User: The target is an orphan protein from Morganellaceae: MSISKEQWEKIEGDLKGYFASVDFQYKDTEVSVRRVSSGEGKTVLAVYLDSQIYTGWGRINGEDFNPLVELFWTKRQKSLYSPTKVKKLEKIWGKRRAKKEIPNLHDKFTWYEPWFSKASVLIRQFKRVKELTLKVDNEGDLL
The starting minibinder is: MSEEEIKEKVKKVLKELAKKMEGVYDEVLKEKNPDGTPMYESKEEIKKDFVQYGKAFNLKPSDAVRKFLKKQDLTEEEMMMVMDEYKKELQ

Backbone model:
């Protein structure tokens, strides 16, 4: 049931191709990876859950948040305040007062996106997921 | 194969693909959201989702094209040509 080293090597080879197509199963959810155009002759890998992508799935505080994206999508973060702004305020007020005046000074805004730029990054993340299985045909080949 | 022979091959496959895909859109049009509401209101919405720079939110049209093209004895370059031309026709 777990995905073997040899299977991960076959997956990586497929994901580097223009027509990459790999399907996994996670519990009741099919997880599908495809290479798609990202504009200007560039491509990225996209991760579909049950054949769909809804961008609202990646909004952690949104009504449509889907916790599966924490396993299968790319985590993105952006600091609430720029490093330059943080440094400026800490110089003016000192670190203790800056934090007291702006308690979220060092907080980050986090969301998830369905796209991976590199197959190796996707595979490293997916390897950590327990109960992930690979969909193959009767010969053991990728579908 | 000459450039003209390649273009004619692509044109023939494109015509067959377009016919097949209308049936695919008919089936996708039947899909429902989890709450039972229609996922799409028209084939035009499905086609619009499909052509947006290959970042389609529904996987089924692109998978249908991929599966069709793999059966057509095409090189990868020829498959890319057919895909590009088909998407242009939808716009």
């Amino acid at each position: 049931m777990s995905i073997s080293k040899e299977q991960w090597e076959k997956i990586e080879g497929d994901l580097k191709g223009y027509f990459a197509s790999v399907d996994f199963q996670y519990k009741d959810t099919e997880v599908s990876v495809r290479r798609v155009s990202s504009g200007e002759g560039k491509t990225v890998l996209a991760v579909y859950l049950d054949s769909q992508i809804y961008t609202g799935w990646g909004r952690i505080n949104g009504e449509d948040f889907n916790p599966l994206v924490e396993l299968f999508w790319t985590k993105r973060q952006k600091s609430l305040y720029s490093p330059t702004k943080v440094k400026k305020l800490e110089k003016i007020w000192g670190k203790r007062r800056a934090k007291k005046e702006i308690p979220n000074l060092h907080d980050k805004f986090t969301w998830y996106e369905p796209w991976f730029s590199k197959a190796s990054v996707l595979i490293r993340q997916f390897k950590r997921v327990k109960e992930l299985t690979l969909k193959v045909d009767n010969e053991g080949d990728l579908l | 194969m000459s450039e003209e022979e390649i273009k004619e091959k692509v044109k023939k496959v494109l015509k067959e693909l377009a016919k097949k895909m209308e049936g695919v859109y008919d089936e996708v049009l039947k899909e429902k959201n989890p709450d039972g509401t229609p996922m799409y209101e028209s084939k035009e919405e499905i086609k619009k989702d499909f052509v947006q720079y290959g970042k389609a939110f529904n996987l089924k049209p692109s998978d249908a094209v991929r599966k069709f093209l793999k059966k057509q004895d095409l090189t990868e370059e020829e498959m890319m040509m057919v895909m590009d031309e088909y998407k242009k026709e939808l716009q």
How does it sit?

Advisor: Binder Phe57 and Leu59 form backbone hydrogen bonds with target Ile53 and Ser51. In helix 3, binder Asp63 makes a salt bridge with target Arg34, while helix 4 rests against target Tyr18 and Phe19. All structures and outcomes here are predictions, so experiments might disagree. Each candidate alters the working design, the best binder so far, and replaces it only by coming out ahead.

User: What does Tyr53Phe + Leu59Gly do?

Advisor: Binder Tyr53 grazes target Ser37 and Ser38; Leu59, in helix 3, nestles against target Arg34, Tyr48 and Ser51. The modelled interface deteriorates. No reliable pose emerges, perhaps because glycine removes packing and loosens the helix.

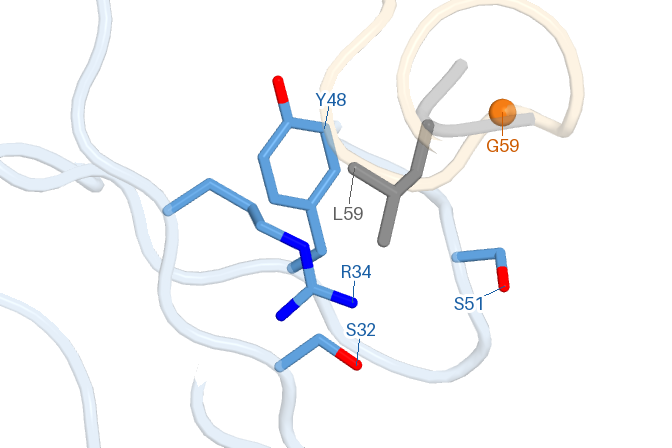
Leu59Gly is overlaid on the earlier pose, with the old side chain gray, the new residue orange, and target Arg34, Tyr48 and Ser51 blue. Each close-up shows one of several predicted models, with close polar atoms joined by dashes; only those that persist from model to model count as bonds in the text.

User: And Met39Lys + Lys55Tyr + Ala56Phe?

Advisor: These loop residues respectively touch target Gln52, touch target Trp115, and hydrogen-bond through the backbone to target Tyr48. The candidate comes out far ahead in the prediction and becomes the working design. In a shifted pose, binder Tyr55 meets target Val36, Ile53 and Trp115, hydrogen-bonding to the last. Binder Phe56 keeps the backbone bond, Lys39 has no stable partner, and Ser62 gains a hydrogen bond to target Tyr48. Tyrosine probably suits this nonpolar patch better than lysine, though its contribution isn't isolated.

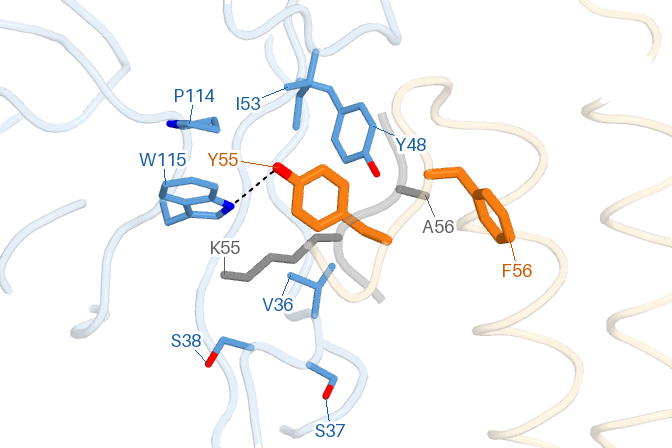
Lys55Tyr + Ala56Phe appears with target Val36, Tyr48, Ile53 and Trp115.

User: What about Phe56Met + Lys70Leu?

Advisor: Binder Phe56 bonds to target Tyr48; Lys70, in helix 3, touches target Phe19. The modelled interface deteriorates sharply. The pose moves, and binder Met56 takes over target Val36 and Trp115, possibly displacing binder Tyr55. The leucine still reaches target Phe19.

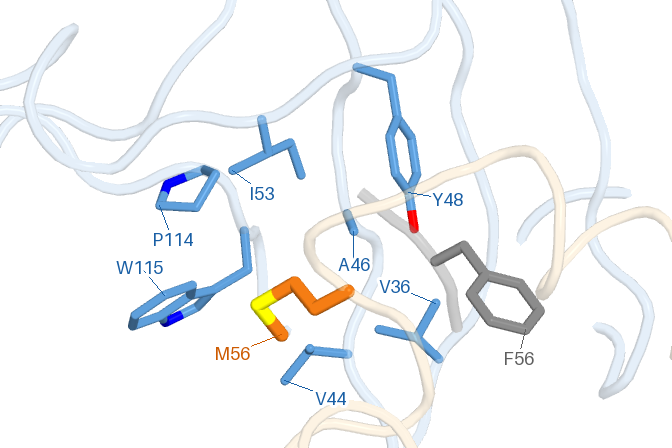
Phe56Met is shown in the new pose with target Val36, Tyr48 and Trp115.

User: How does Tyr53Val + Phe57His + Glu76Ser fare?

Advisor: The original residues contact target Trp115, Ile53 and Tyr18, respectively. This falls far behind in the prediction. Binder His57 keeps its backbone bond, but all three positions lose their packing, suggesting that smaller or more polar side chains cover these surfaces poorly.

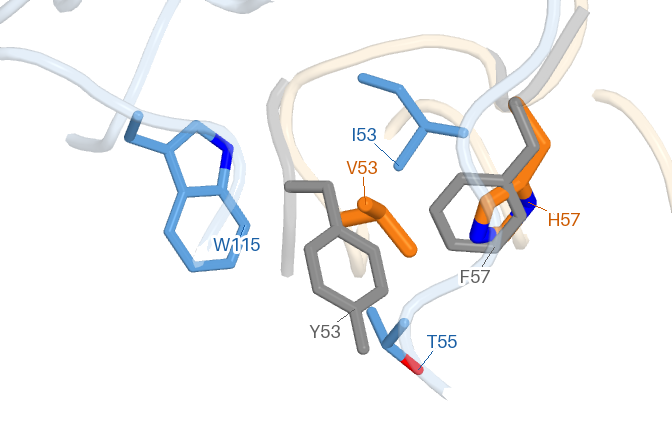
Phe57His + Tyr53Val appears with target Ile53, Thr55 and Trp115.

User: And Tyr55Asn + Ser62Ala?

Advisor: Binder Tyr55 covers the patch around target Val36, and binder Ser62 hydrogen-bonds to target Tyr48. The modelled interface deteriorates greatly. The asparagine's backbone bonds to target Tyr48, but alanine lacks serine's hydroxyl, and the shifted binder loses its backbone bonds to target Ile53 and Ser51. The ring and hydroxyl may keep this segment aligned.

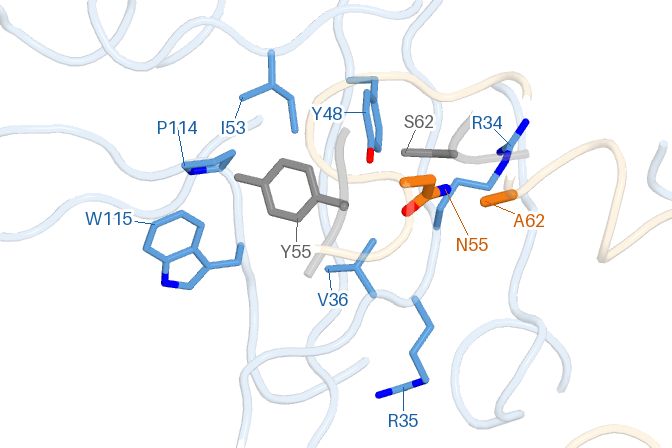
Tyr55Asn + Ser62Ala appears with target Val36, Tyr48 and Trp115.

User: What happens with Leu59Trp + Lys70Val + Met80Gln?

Advisor: Binder Leu59 lies against target Arg34 and Tyr48, Lys70 against target Phe19, and Met80 against target Gly41. The prediction puts this far behind. Its placement is uncertain; tryptophan may be too bulky for leucine's niche.

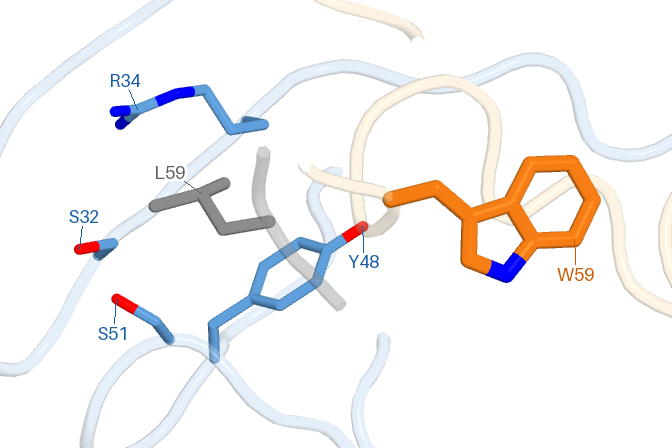
Leu59Trp is overlaid on the earlier pose beside target Arg34, Tyr48 and Ser51.

User: And Phe56Asp + Asn58Ser?

Advisor: Binder Phe56 bonds to target Tyr48, while its loop neighbour Asn58 brushes target Tyr48, Ser51 and Gln52. The modelled interface deteriorates markedly. Both replacements only skim the target, and the repositioned binder loses Ser62's hydrogen bond. A charge may be unwelcome beside this nonpolar surface.

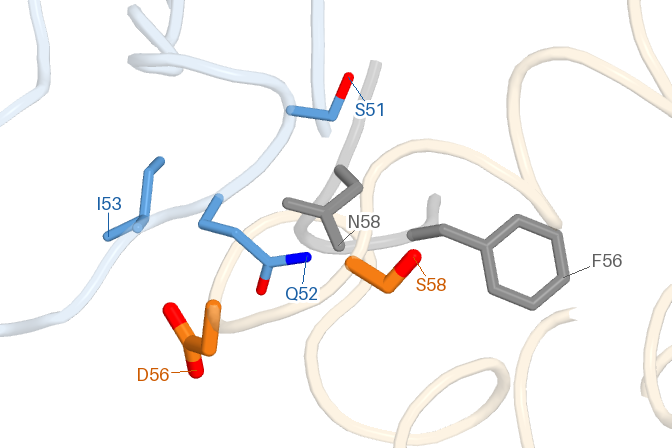
Phe56Asp + Asn58Ser is shown in the new pose with target Ser51, Gln52 and Ile53.

User: What about Tyr55Gly + Leu59Gly?

Advisor: The tyrosine covers target Val36, Ile53 and Trp115; the leucine covers target Arg34, Tyr48 and Ser51. This comes out far behind in the prediction. Neither glycine holds a contact, and binder Phe57 leaves target Ile53 as the pose changes. Lost packing and added flexibility are likely causes.

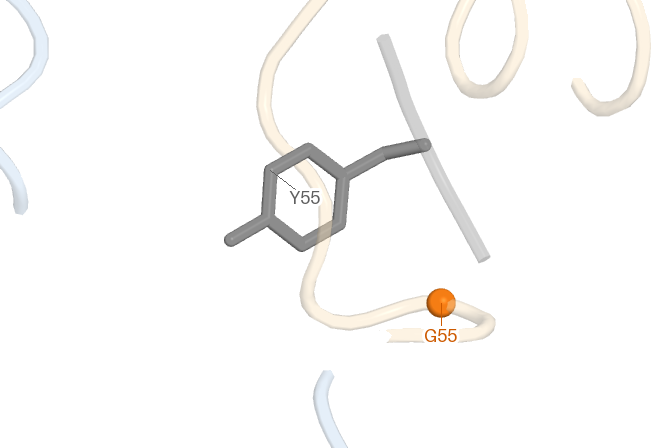
Tyr55Gly is shown in the new pose, with no target residue near enough to draw.

User: And Leu59Ala + Arg66Glu?

Advisor: Binder Leu59 touches target Arg34; Arg66, along the same helix, sits near that positive charge and touches target Phe19. The modelled interface deteriorates severely, leaving no dependable pose. Glutamate might have relieved repulsion, but lost packing plausibly matters more.

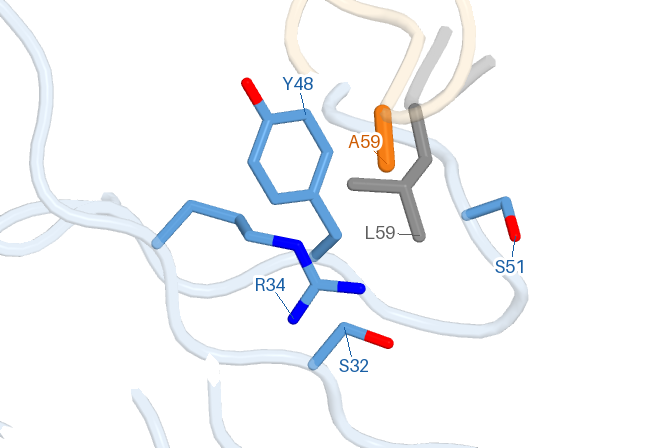
Leu59Ala appears with target Ser32, Arg34, Tyr48 and Ser51.

User: How about Phe56Ser + Lys70Glu + Glu76Gln?

Advisor: Binder Phe56 bonds to target Tyr48, Lys70 touches target Phe19, and Glu76 hydrogen-bonds to target Tyr18's backbone. The candidate lands far behind in the prediction. Binder Glu70 retains its contact, but Ser56 hardly engages and Gln76 lets go. Binder Phe57 also loses its backbone bond as the pose shifts, suggesting a misaligned loop.

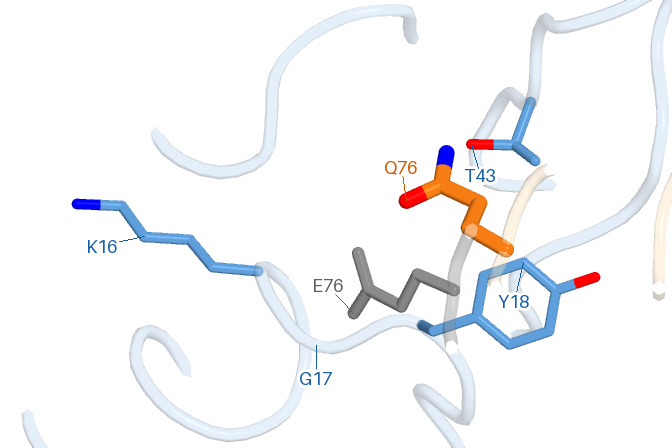
Glu76Gln appears with target Lys16, Gly17, Tyr18 and Thr43.

User: And Asn58His + Asp84Lys?

Advisor: Binder Asn58 brushes target Tyr48, Ser51 and Gln52; Asp84, in helix 4, hydrogen-bonds to target Gly41's backbone. The modelled interface improves, and both substitutions enter the working design. Binder His58 packs against and hydrogen-bonds to target Gln52, while binder Lys84 has no lasting contact. Binder Tyr55 trades target Trp115 for Ala46, and binder Phe57 gains target Thr55. Histidine's polar ring may fit glutamine better, although either substitution could contribute.

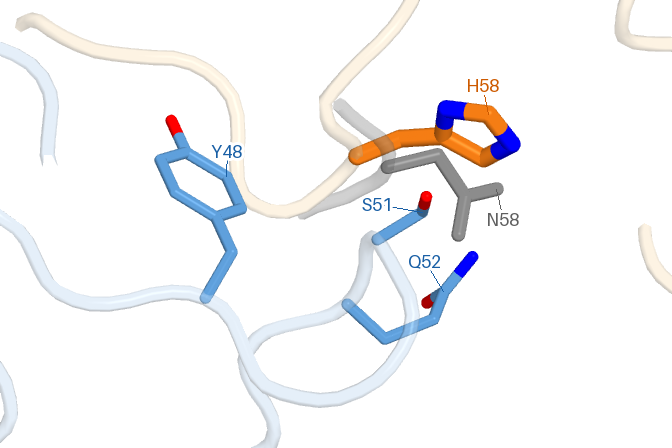
Asn58His appears with target Tyr48, Ser51 and Gln52.

User: What does Met80Lys + Lys84Asp do?

Advisor: Binder Met80 touches target Gly41, and binder Lys84 is free. This comes out behind in the prediction. Both replacements contact target Gly41, the aspartate by a hydrogen bond, but the binder's loop loses target Ala46 and Thr55. That packing may outweigh the restored bond.

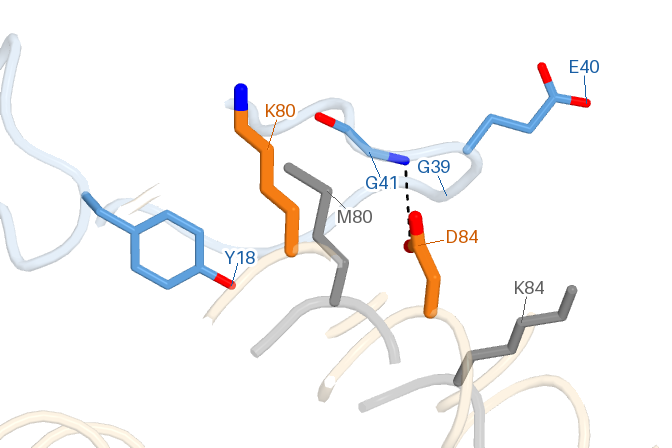
Met80Lys + Lys84Asp appears with target Tyr18, Glu40 and Gly41.

User: And Asp49Ile + Lys84Asp?

Advisor: Neither binder Asp49, in helix 2, nor Lys84 consistently touches the target. The modelled interface deteriorates greatly. The replacements also stay unengaged, yet the pose moves and binder Phe56 and Phe57 lose their backbone bonds. Direct contacts don't explain that movement.

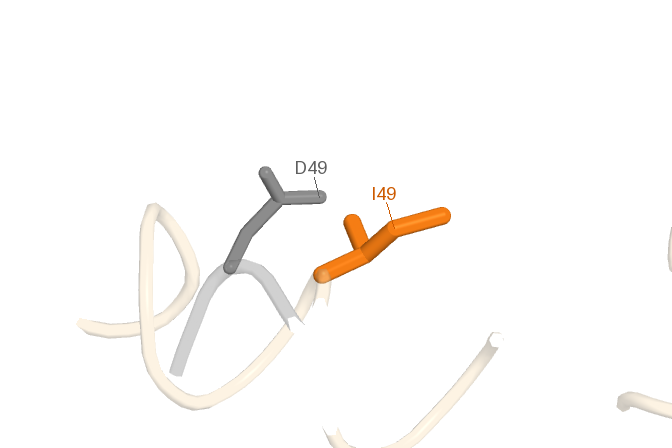
Asp49Ile is shown in the new pose, with no target residue within drawing range.

User: What about Phe56Val + Leu69Arg + Glu76Gln?

Advisor: Binder Phe56 bonds to target Tyr48, Leu69 grazes target Phe19, and Glu76 rests on target Tyr18. In the prediction, this trails far behind. No trustworthy pose remains to explain why, though branched valine might distort the loop.

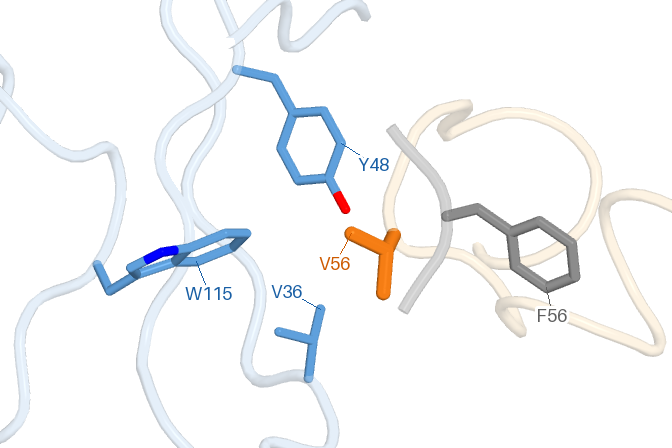
Phe56Val appears with target Val36, Tyr48 and Trp115.

User: And Tyr55Glu + Leu59Met + Met80Lys?

Advisor: Binder Tyr55 covers target Val36 and Ala46, Leu59 fills its niche beside target Ser51, and Met80 touches target Gly41. The modelled interface deteriorates steeply. Binder Met59 preserves the packing without the backbone bond, Glu55 loses target Ala46, and Lys80 moves to target Tyr18. Binder Ser62's hydrogen bond also disappears, so filling the niche seems insufficient by itself.

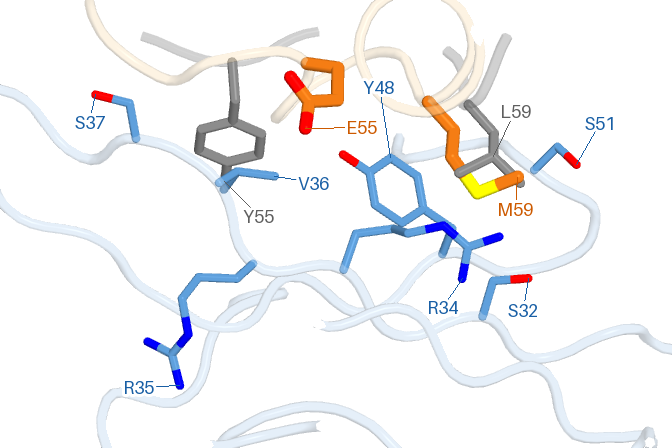
Leu59Met + Tyr55Glu appears with target Arg34, Val36, Tyr48 and Ser51.

User: How does His58Asn + Glu76Lys fare?

Advisor: Binder His58 hydrogen-bonds to target Gln52, and binder Glu76 touches target Tyr18. It comes out behind in the prediction. Asparagine keeps the contact without the bond, and lysine scarcely reaches its partner. This fits a useful role for histidine without isolating it.

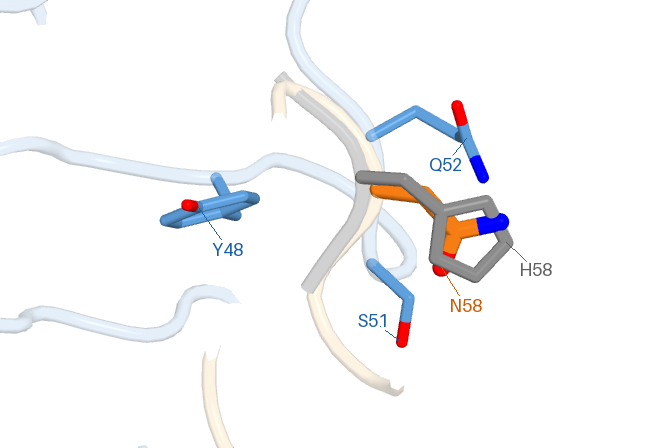
His58Asn appears with target Tyr48, Ser51 and Gln52.

User: And Lys71Trp + Glu76Trp?

Advisor: Binder Lys71, in helix 3, has no regular partner; Glu76 lies against target Tyr18. The modelled interface deteriorates heavily. The binder cannot be placed reliably, possibly because the large rings disturb its helices.

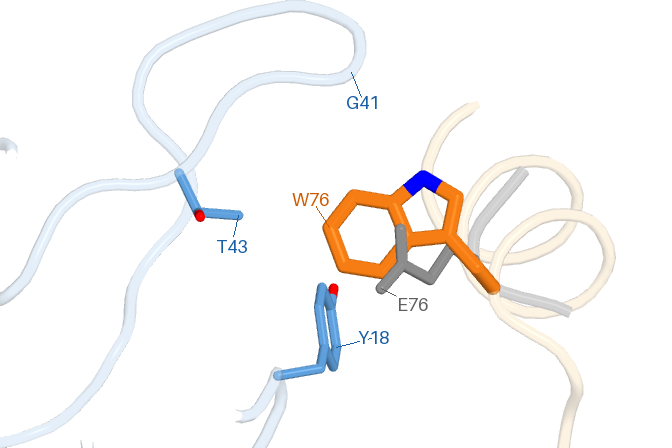
Glu76Trp appears with target Tyr18, Gly41 and Thr43.

User: What about Phe57Tyr + Arg66Phe + Leu69Phe?

Advisor: Binder Phe57 covers target Ile53 and Thr55. Binder Arg66 touches target Phe19 and Ser21, and binder Leu69 skims that phenylalanine. The prediction leaves this far behind. The tyrosine keeps the same partners, and both new phenylalanines meet target Phe19. Position 66 loses target Ser21, but the contacts hardly explain so large a drop.

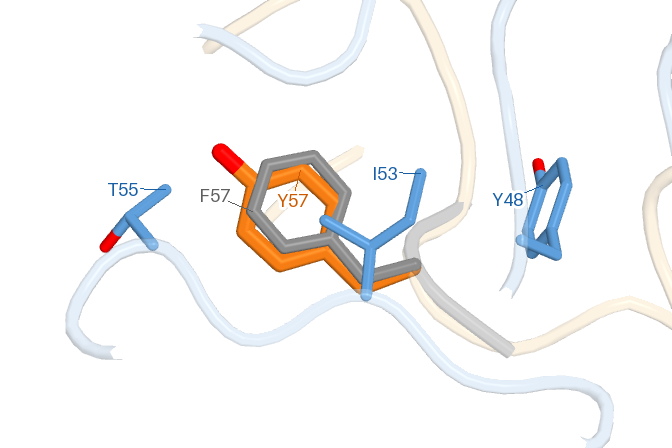
Phe57Tyr appears with target Tyr48, Ile53 and Thr55.

User: And Phe57Val + Asp63Thr?

Advisor: Binder Phe57 rests on target Ile53 and Thr55, while binder Asp63 pairs with target Arg34. The modelled interface deteriorates sharply. Valine keeps only the backbone bond, and threonine replaces the salt bridge with a hydrogen bond. Reduced packing and lost charge pairing could both contribute.

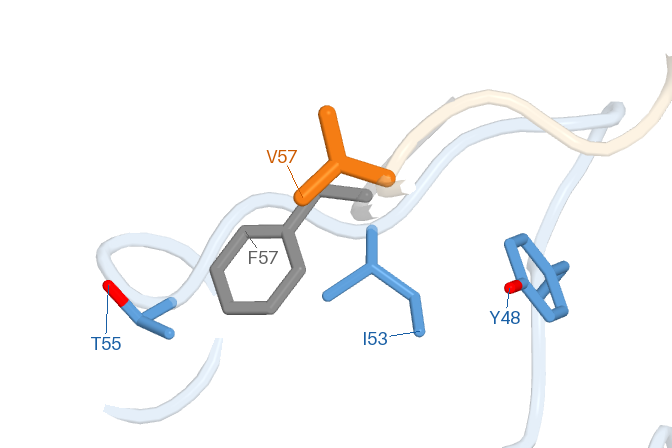
Phe57Val appears with target Tyr48, Ile53 and Thr55.

User: Which design is best overall?

Advisor: The one carrying Met39Lys + Lys55Tyr + Ala56Phe + Asn58His + Asp84Lys, which has a confidently modelled interface and comes out far ahead of the start in the prediction: MSEEEIKEKVKKVLKELAKKMEGVYDEVLKEKNPDGTPKYESKEEIKKDFVQYGYFFHLKPSDAVRKFLKKQDLTEEEMMMVMKEYKKELQ

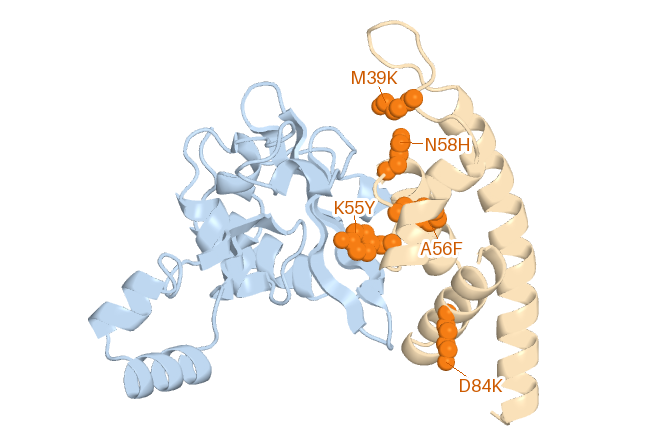
The final complex shows the target in pale blue and the binder in pale orange, with changed side chains as orange spheres.

User: What does this target want from a binder?

Advisor: The predictions favor a binder segment whose backbone, at positions 56, 57 and 59, hydrogen-bonds to target Tyr48, Ile53 and Ser51. They favor aromatic rings at binder positions 55 to 57, with Tyr55 over target Val36 and Ala46, and binder Phe57 over target Ile53 and Thr55. Next come a polar ring at 58 for target Gln52, leucine at 59, a hydroxyl at 62 for target Tyr48, and a negative charge at 63 for target Arg34. The long side chains of binder Arg66, Lys70, Glu76 and Met79 cover the target's Tyr18 and Phe19 patch.

Because substitutions came in groups, these individual preferences are inferences. The predictions disfavor replacing binder Leu59, putting small or acidic residues in the aromatic loop, and adding bulky rings to helices 3 and 4.